Target, a carrier domain-containing protein from Xenorhabdus (possibly a single domain of it): MENNIQAKILTIWEEVIGSSNVEPSALFLEQGANSLHLIKLASLVSKAFNIHVSSVDVFTAGNVQKLVEQLTNKHTQ

Starting binder, a nanobody: QVQLQESGGGLVQPGGSLRLSCAASGDLKSVLSTGWYRQAPGHQRELVAVKIGDGEAKYTESVKGRFTISRDNARKMVYLQMNSLKPEDTAVYYCNAIAIVDDGGVDYLEWYWGQGTQVTVSS

The predicted pose of the binder on its target:
């Protein structure tokens, strides 16, 4: 379940940032992310999982791995 | 609004050290991260070091173990200690803050930059 979620979000991120083989633990900022990249990721993740995720949520998570952890932790409640 | 002013750049020999300083002012409660970026001629601006919230400082691989970001909250200062400097560290270094901006109902992020300070490492 978590691996499927991570793989889906990672695919979305790779399309947004224009890179391939991105490590889930690599910082968005280290990959050159700007406001538009983070807004796009937040919007696409929100749509893909039918949830609300803001660009601030994406930013504070810092990377795909942490974003997935935060999303799955919210769902365990 | 966040204002940033760097100082401490200069010319240094390989193996030397510099400490960059960044004075911050304005709406600092809105700041989510502080960090340092650098830009060499012909290259894009790249992340050097960042601290997001109360989390651990993160560094680009080429500077790990040599550079240390730190803060003095009382003086509203951010520092970058640069040790064991190499010619490839030559760049303009920018202090950075990323802050949340509330524009009447939709929160978004704003990047704030200082003017930059030149660091040159050569023999």
């Amino acid at each position: 379940m978590e691996n499927n979620i991570q793989a889906k979000i990672l695919t979305i991120w790779e399309e947004v940032i224009g890179s391939s083989n991105v490590e889930p633990s690599a910082l968005f900022l280290e990959q050159g992310a700007n406001s538009l990249h983070l807004i796009k990721l937040a919007s696409l993740v929100s749509k893909a999982f039918n949830i609300h995720v803001s660009s601030v949520d994406v930013f504070t998570a810092g990377n795909v791995q942490k974003l997935v952890e935060q999303l799955t932790n919210k769902h365990t409640q | 609004q966040v204002q940033l002013q760097e100082s401490g750049g200069g010319l240094v020999q390989p193996g030397g050290s510099l400490r960059l300083s960044c004075a911050a002012s304005g709406d600092l409660k809105s700041v989510l991260s502080t960090g340092w970026y650098r830009q060499a001629p012909g290259h894009q601006r790249e992340l050097v070091a960042v601290k997001i919230g109360d989390g651990e400082a993160k560094y680009t691989e080429s500077v790990k173990g040599r550079f240390t970001i730190s803060r003095d909250n009382a003086r509203k200062m951010v520092y970058l200690q640069m040790n064991s400097l190499k010619p490839e560290d030559t760049a303009v270094y920018y202090c950075n803050a990323i802050a949340i901006v509330d524009d009447g109902g939709v929160d978004y992020l704003e990047w704030y930059w200082g003017q930059g300070t030149q660091v040159t490492v050569s023999s």

The site is largely hydrophobic. The target's helices present Leu29, Glu30, Ser35, Val56 and Phe59, and its loops add Leu27 and Asn34. The nanobody meets them with all three CDR loops and framework Leu47.

Every structure and change in binding here is computed, not measured. Each variant mutates the template, the best binder so far. Numbering runs sequentially along each chain rather than following an antibody scheme.

## Position 33

What does Ser33→Phe do in CDR1?

Prediction: Binding is greatly diminished, and no reliable pose emerges. The original serine lies against target Phe59, where a bulky ring may not fit. The starting design remains the template.

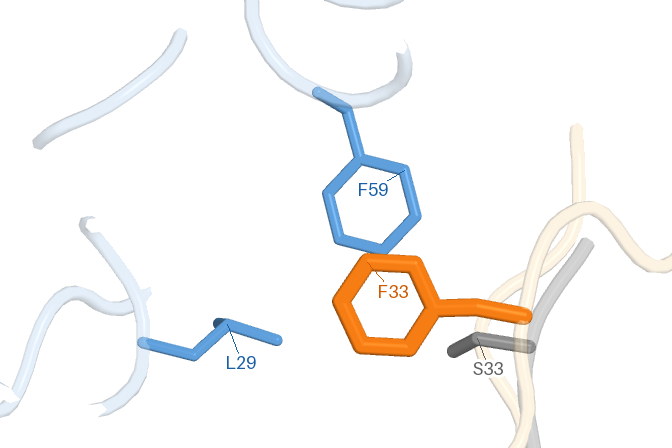
Ser33→Phe near target Leu29 and Phe59, with old side chains gray, new ones orange and target residues blue. Throughout, dashed lines are the polar contacts of just the one model drawn; the discussion ignores those that don't recur across predictions.

## Positions 98, 110 and 111

How do Ile98→Val, Glu110→Ile and Trp111→Phe affect CDR3?

Prediction: The modelled interface improves, and this variant becomes the template. Val98 keeps target Phe59 but leaves Leu29, while Phe111 touches target Leu29, Asn34 and Ser35 as tryptophan did. Neither residue at 110 makes steady contact. Smaller hydrophobic groups may fit more comfortably, though no mutation can be credited alone.

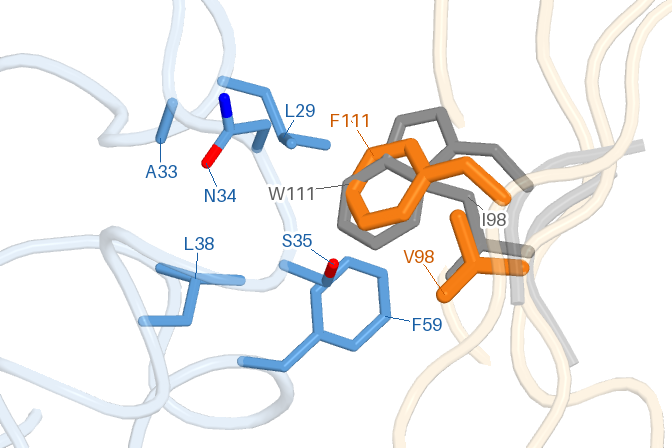
Trp111→Phe and Ile98→Val with target Leu29, Asn34, Ser35 and Phe59.

## Position 109

What follows from Leu109→Thr in CDR3?

Prediction: This is a poorer predicted binder, so leucine stays. Threonine retains target Val56 and Phe59 and adds a backbone hydrogen bond to Ser35. Binder Tyr108 also gains target Ile39, and binder Phe111 gains Leu38. These gains do not explain the decline; a hydroxyl may be costly among nonpolar neighbours.

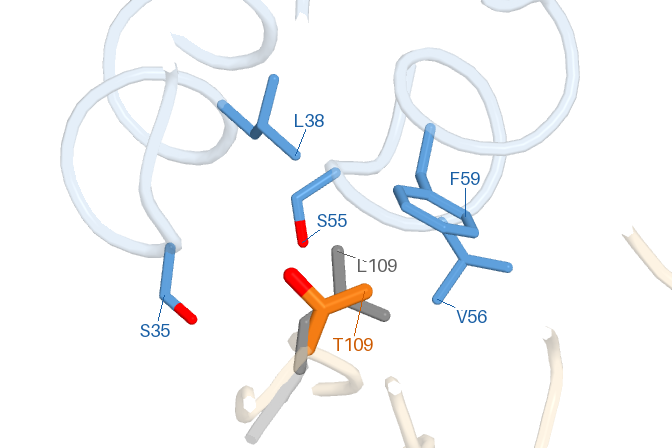
Leu109→Thr with target Ser35, Val56 and Phe59.

## Positions 33, 58 and 109

How does a variant with Ser33→Asn, Lys58→Ala and Leu109→Val fare?

Prediction: It comes out far behind, with an uncertain pose, and is dropped. In the template, Ser33 and Leu109 both touch target Phe59, and Lys58 in CDR2 lies against target Leu27. Disturbing any of these could be responsible.

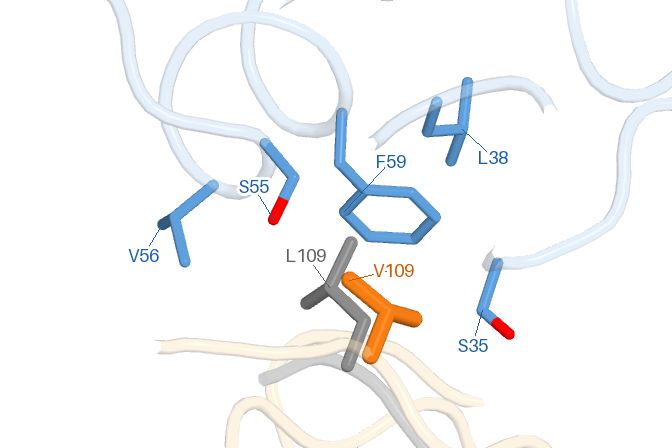
Leu109→Val laid onto the template's pose, near target Val56 and Phe59.

## Position 109 again

What about Leu109→Ala?

Prediction: The mutation is predicted to boost binding and joins the template. Alanine still touches target Val56 and Phe59, and its backbone hydrogen-bonds to Ser55. Binder Tyr108 reaches target Ile39, while binder Phe111 gains Leu38 and a backbone hydrogen bond to Ser35. Binder Thr60 loses its hydrogen bond to target Glu30. A methyl group plausibly lets the loop settle closer without threonine's polar burden.

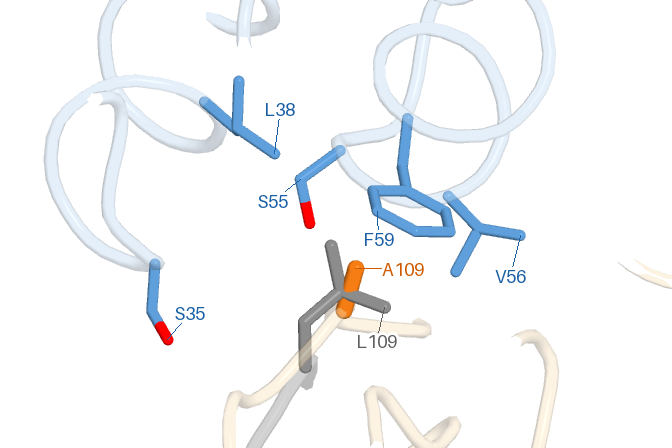
Leu109→Ala with target Ser35, Ser55, Val56 and Phe59.

## Positions 32, 58 and 111

What happens with Leu32→Val, Lys58→Phe and Phe111→Ile, one in each CDR?

Prediction: The modelled interface deteriorates sharply, leaving no dependable pose, and the template stands. Binder Leu32 normally meets target Phe59, Lys58 meets Leu27, and Phe111 spans Leu29 to Leu38. Shorter, branched replacements at 32 and 111 may leave gaps, but the effects cannot be separated.

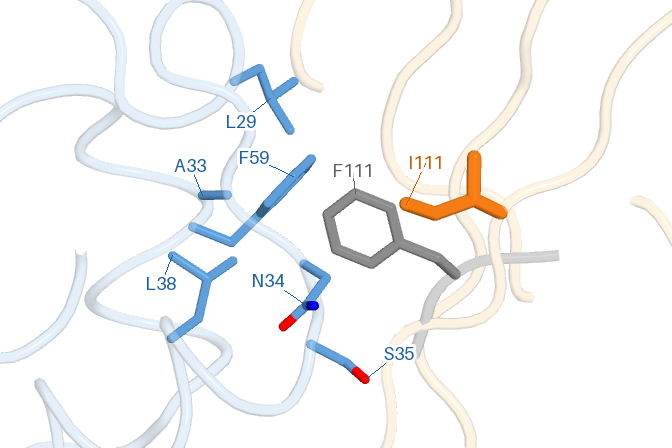
Phe111→Ile with target Leu29, Asn34, Ser35 and Leu38.

## Positions 107, 108 and 110

How does CDR3 respond to Asp107→Glu, Tyr108→Phe and Ile110→Asn?

Prediction: The variant is predicted to bind worse and is set aside. As before, residue 107 grazes target Ser54 through Val56, 108 rests on Ile39, and 110 brushes Ser35. However, binder Phe111 loses its backbone hydrogen bond to target Ser35, which suggests a small, unfavorable loop shift.

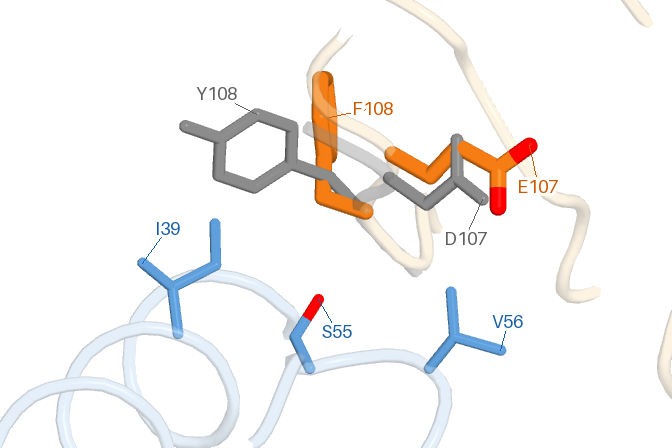
Tyr108→Phe and Asp107→Glu with target Ile39, Ser55 and Val56.

## Position 58

Does Lys58→Arg matter in CDR2?

Prediction: Modelled binding is essentially unchanged, and the template keeps lysine. Both long, positive side chains lie against target Leu27, probably through their similar hydrocarbon stems.

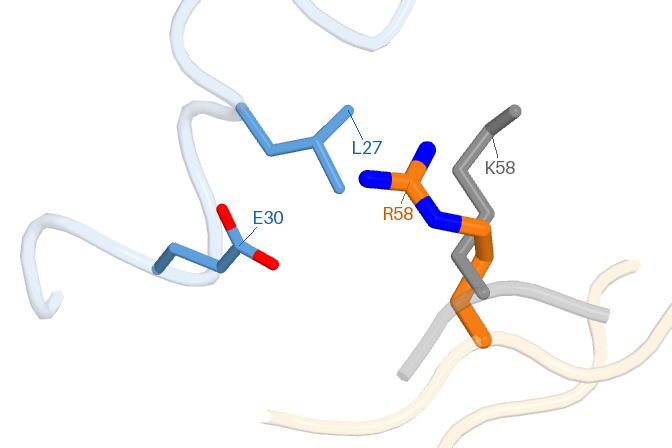
Lys58→Arg with target Leu27 and Glu30.

## Positions 32, 107 and 110

What comes of Leu32→Thr, Asp107→Thr and Ile110→Ser?

Prediction: The result is a much poorer predicted binder, with no trustworthy pose, and is discarded. Template residues 107 and 110 only skim the target, so losing Leu32's hydrophobic contact with target Phe59 is the likeliest cause, though unproven.

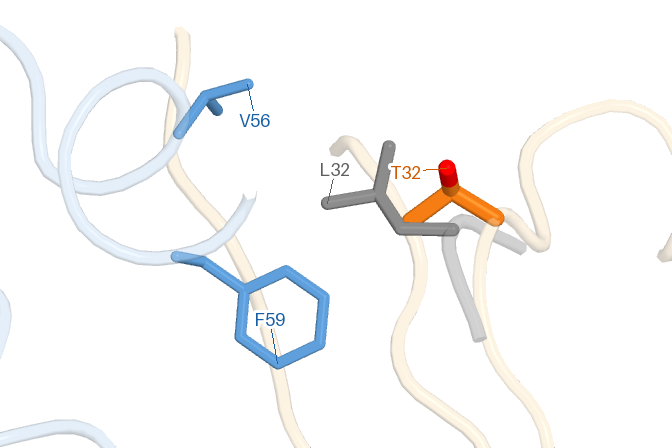
Leu32→Thr with target Val56 and Phe59.

## Positions 108, 109 and 111

How do Tyr108→Phe, Ala109→His and Phe111→Gln work together?

Prediction: They greatly diminish binding, the pose is unresolved, and none is kept. Histidine may crowd the space Ala109 occupies beside target Val56 and Phe59. Glutamine puts a polar amide where Phe111 meets target Leu29 and Leu38, another possible cost.

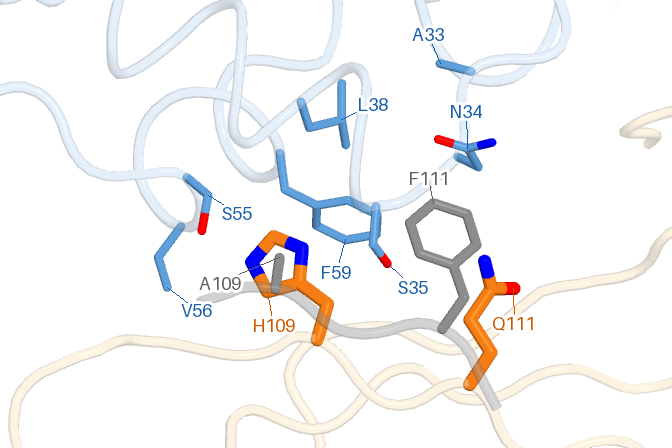
Ala109→His and Phe111→Gln with target Ser35, Leu38, Val56 and Phe59.

## Positions 58, 102 and 106

What if Lys58→Arg is combined with Asp102→Arg and Val106→Glu in CDR3?

Prediction: This variant comes out ahead and becomes the template. Arg58 keeps target Leu27, and position 102 still has no stable contact. Where valine had no steady partner, Glu106 lies against target His52 and hydrogen-bonds to it, a natural pairing of carboxylate and imidazole. Since Arg58 alone made little difference, Glu106 is the probable contributor, but Arg102 cannot be excluded.

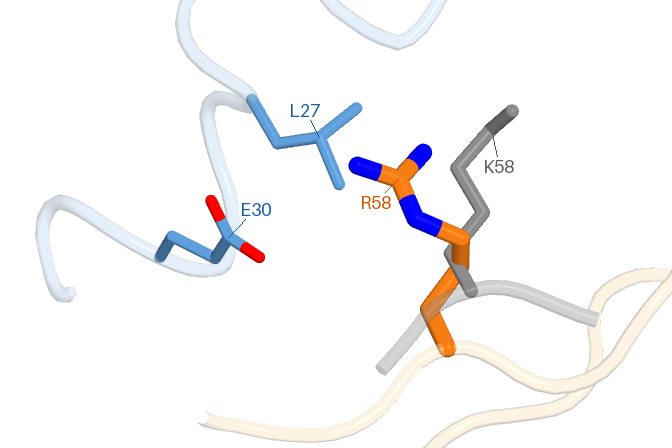
Lys58→Arg with target Leu27 and Glu30.

## Positions 32, 58 and 107

Where do Leu32→Tyr, Arg58→Tyr and Asp107→Ser lead?

Prediction: Modelled binding is far worse, with no credible pose, so the template holds. Stiff rings replace the flexible binder side chains that met target Phe59 and Leu27. Either could fit badly, and a role for Ser107 remains possible.

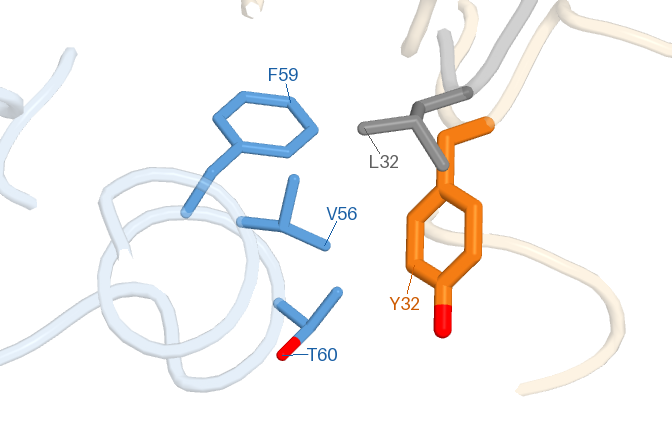
Leu32→Tyr with target Val56, Phe59 and Thr60.

## Positions 98, 109 and 110

What is the effect of Val98→Thr, Ala109→Gly and Ile110→Leu?

Prediction: The variant falls far behind, cannot be placed with confidence, and is dropped. Binder Val98 and Ala109 both touch target Phe59, whereas Ile110 only brushes Ser35 and Ile39. Adding a hydroxyl at 98 and removing the methyl at 109 may erode the nonpolar cover around Phe59; glycine may also loosen the loop.

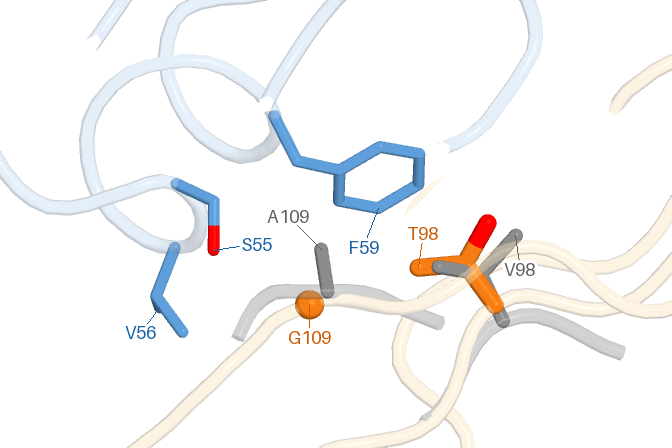
Ala109→Gly and Val98→Thr with target Ser55, Val56 and Phe59.

## Position 107

What does the charge reversal Asp107→Lys do?

Prediction: The modelled interface neither improves nor deteriorates appreciably, and aspartate stays. Lysine rests against target Ser54 and Val56, which aspartate merely grazes. The added contact brings no clear benefit, suggesting a tolerant edge position.

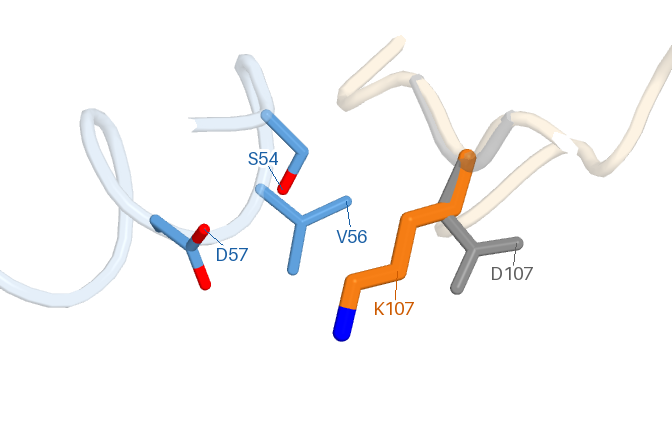
Asp107→Lys with target Ser54, Val56 and Asp57.

## Positions 32, 106 and 108

How does the binder fare with Leu32→Pro, Glu106→Arg and Tyr108→Leu?

Prediction: It is predicted to bind much worse, and the template is retained. Pro32 hardly reaches target Phe59, and Arg106 loses target His52, although Leu108 keeps Ile39. Binder Val50 also leaves target Leu29, and binder Phe111 loses its backbone hydrogen bond to Ser35. The damage appears spread across the interface.

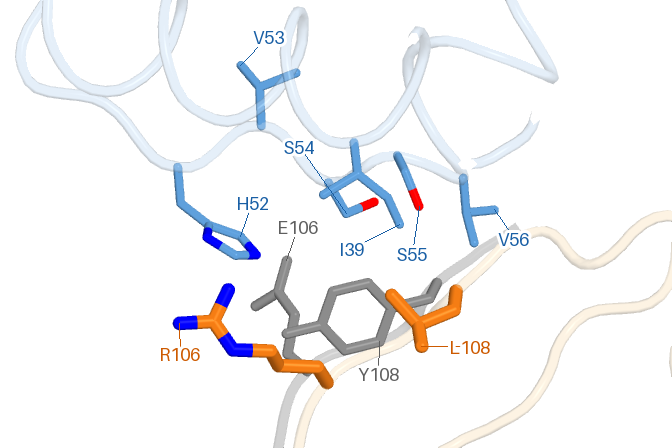
Tyr108→Leu and Glu106→Arg with target Ile39 and His52.

## Position 111

What does Phe111→Val do on its own?

Prediction: The modelled interface deteriorates, so phenylalanine stays. Valine keeps target Leu29, Asn34 and the backbone hydrogen bond to Ser35, but misses Leu38. In the framework, Tyr37 gains target Leu29 and Glu30, and Leu47 gains a backbone hydrogen bond to Glu30. Meanwhile binder Val50, Ile52 and Arg58 lose target Leu29, Phe59 and Leu27, respectively. Without the ring, the nanobody seems to tilt away from its CDR2 contacts.

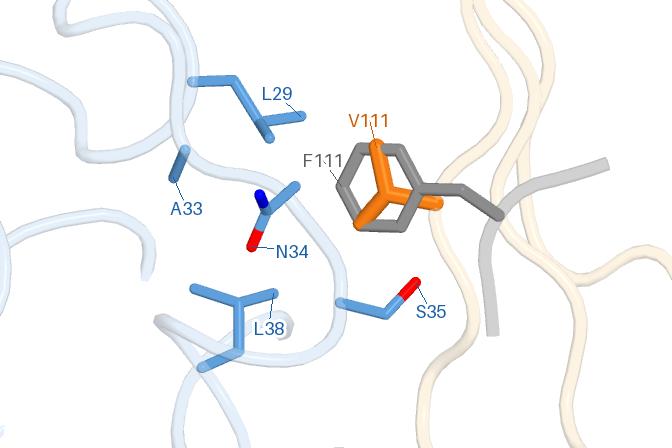
Phe111→Val with target Leu29, Asn34, Ser35 and Leu38.

## Positions 32, 106 and 108 again

What results from Leu32→Tyr, Glu106→Lys and Tyr108→Lys?

Prediction: Binding is greatly diminished, the pose is doubtful, and the variant is not kept. Lys106 lacks the carboxylate suited to target His52, Lys108 brings charge toward nonpolar Ile39, and Tyr32 may crowd Phe59. Any of these could contribute.

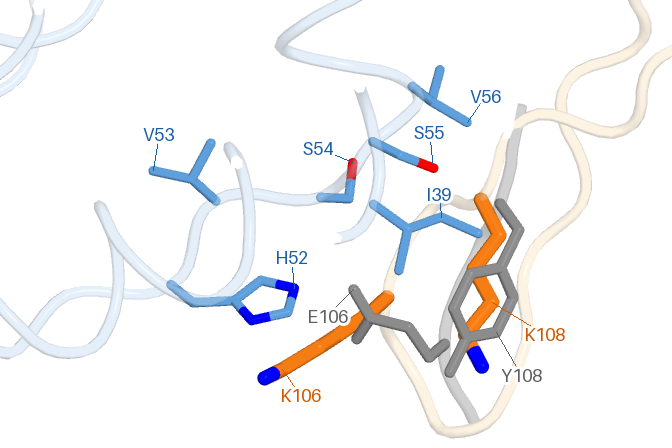
Tyr108→Lys and Glu106→Lys laid onto the template's pose, near target Ile39 and His52.

## The resulting design

The best design overall is the template formed by adding Lys58→Arg, Asp102→Arg and Val106→Glu: QVQLQESGGGLVQPGGSLRLSCAASGDLKSVLSTGWYRQAPGHQRELVAVKIGDGEARYTESVKGRFTISRDNARKMVYLQMNSLKPEDTAVYYCNAVAIVRDGGEDYAIFYWGQGTQVTVSS

It also carries Ile98→Val, Leu109→Ala, Glu110→Ile and Trp111→Phe. It is predicted to bind far better than the start, with a confidently modelled interface.

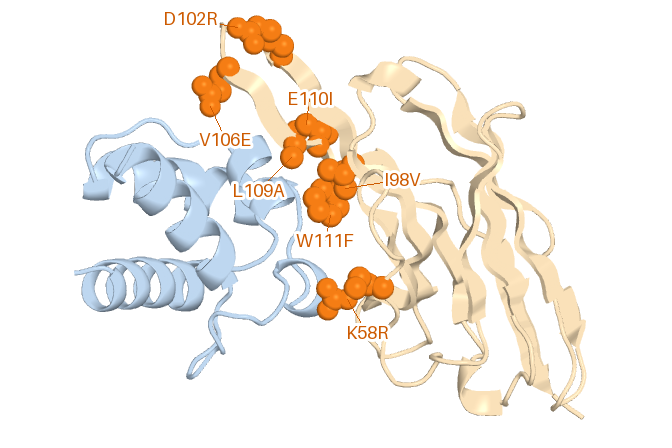
The final complex, with the target pale blue, the binder pale orange and side chains that differ from the start as orange spheres.

The predictions favor a snug, mostly nonpolar ring around target Phe59: binder Leu32, Ser33, Ile52, Val98 and Ala109, with Ile100 beside target Val56. Position 109 does best small and nonpolar. Position 111 favors phenylalanine, which bridges target Leu29 and Leu38 while its backbone bonds to Ser35, and binder Leu47 and Val50 also cover Leu29.

At the edges, the predictions favor Tyr108 against target Ile39, lysine or arginine at 58 against Leu27, and probably glutamate at 106 for His52. Position 107 accepts either charge.

They disfavor a bulky ring at 33, threonine at 109 and shrinking 111 to valine. Replacing Leu32 or putting a positive charge at 106 also looks risky, although these were tested only alongside other mutations.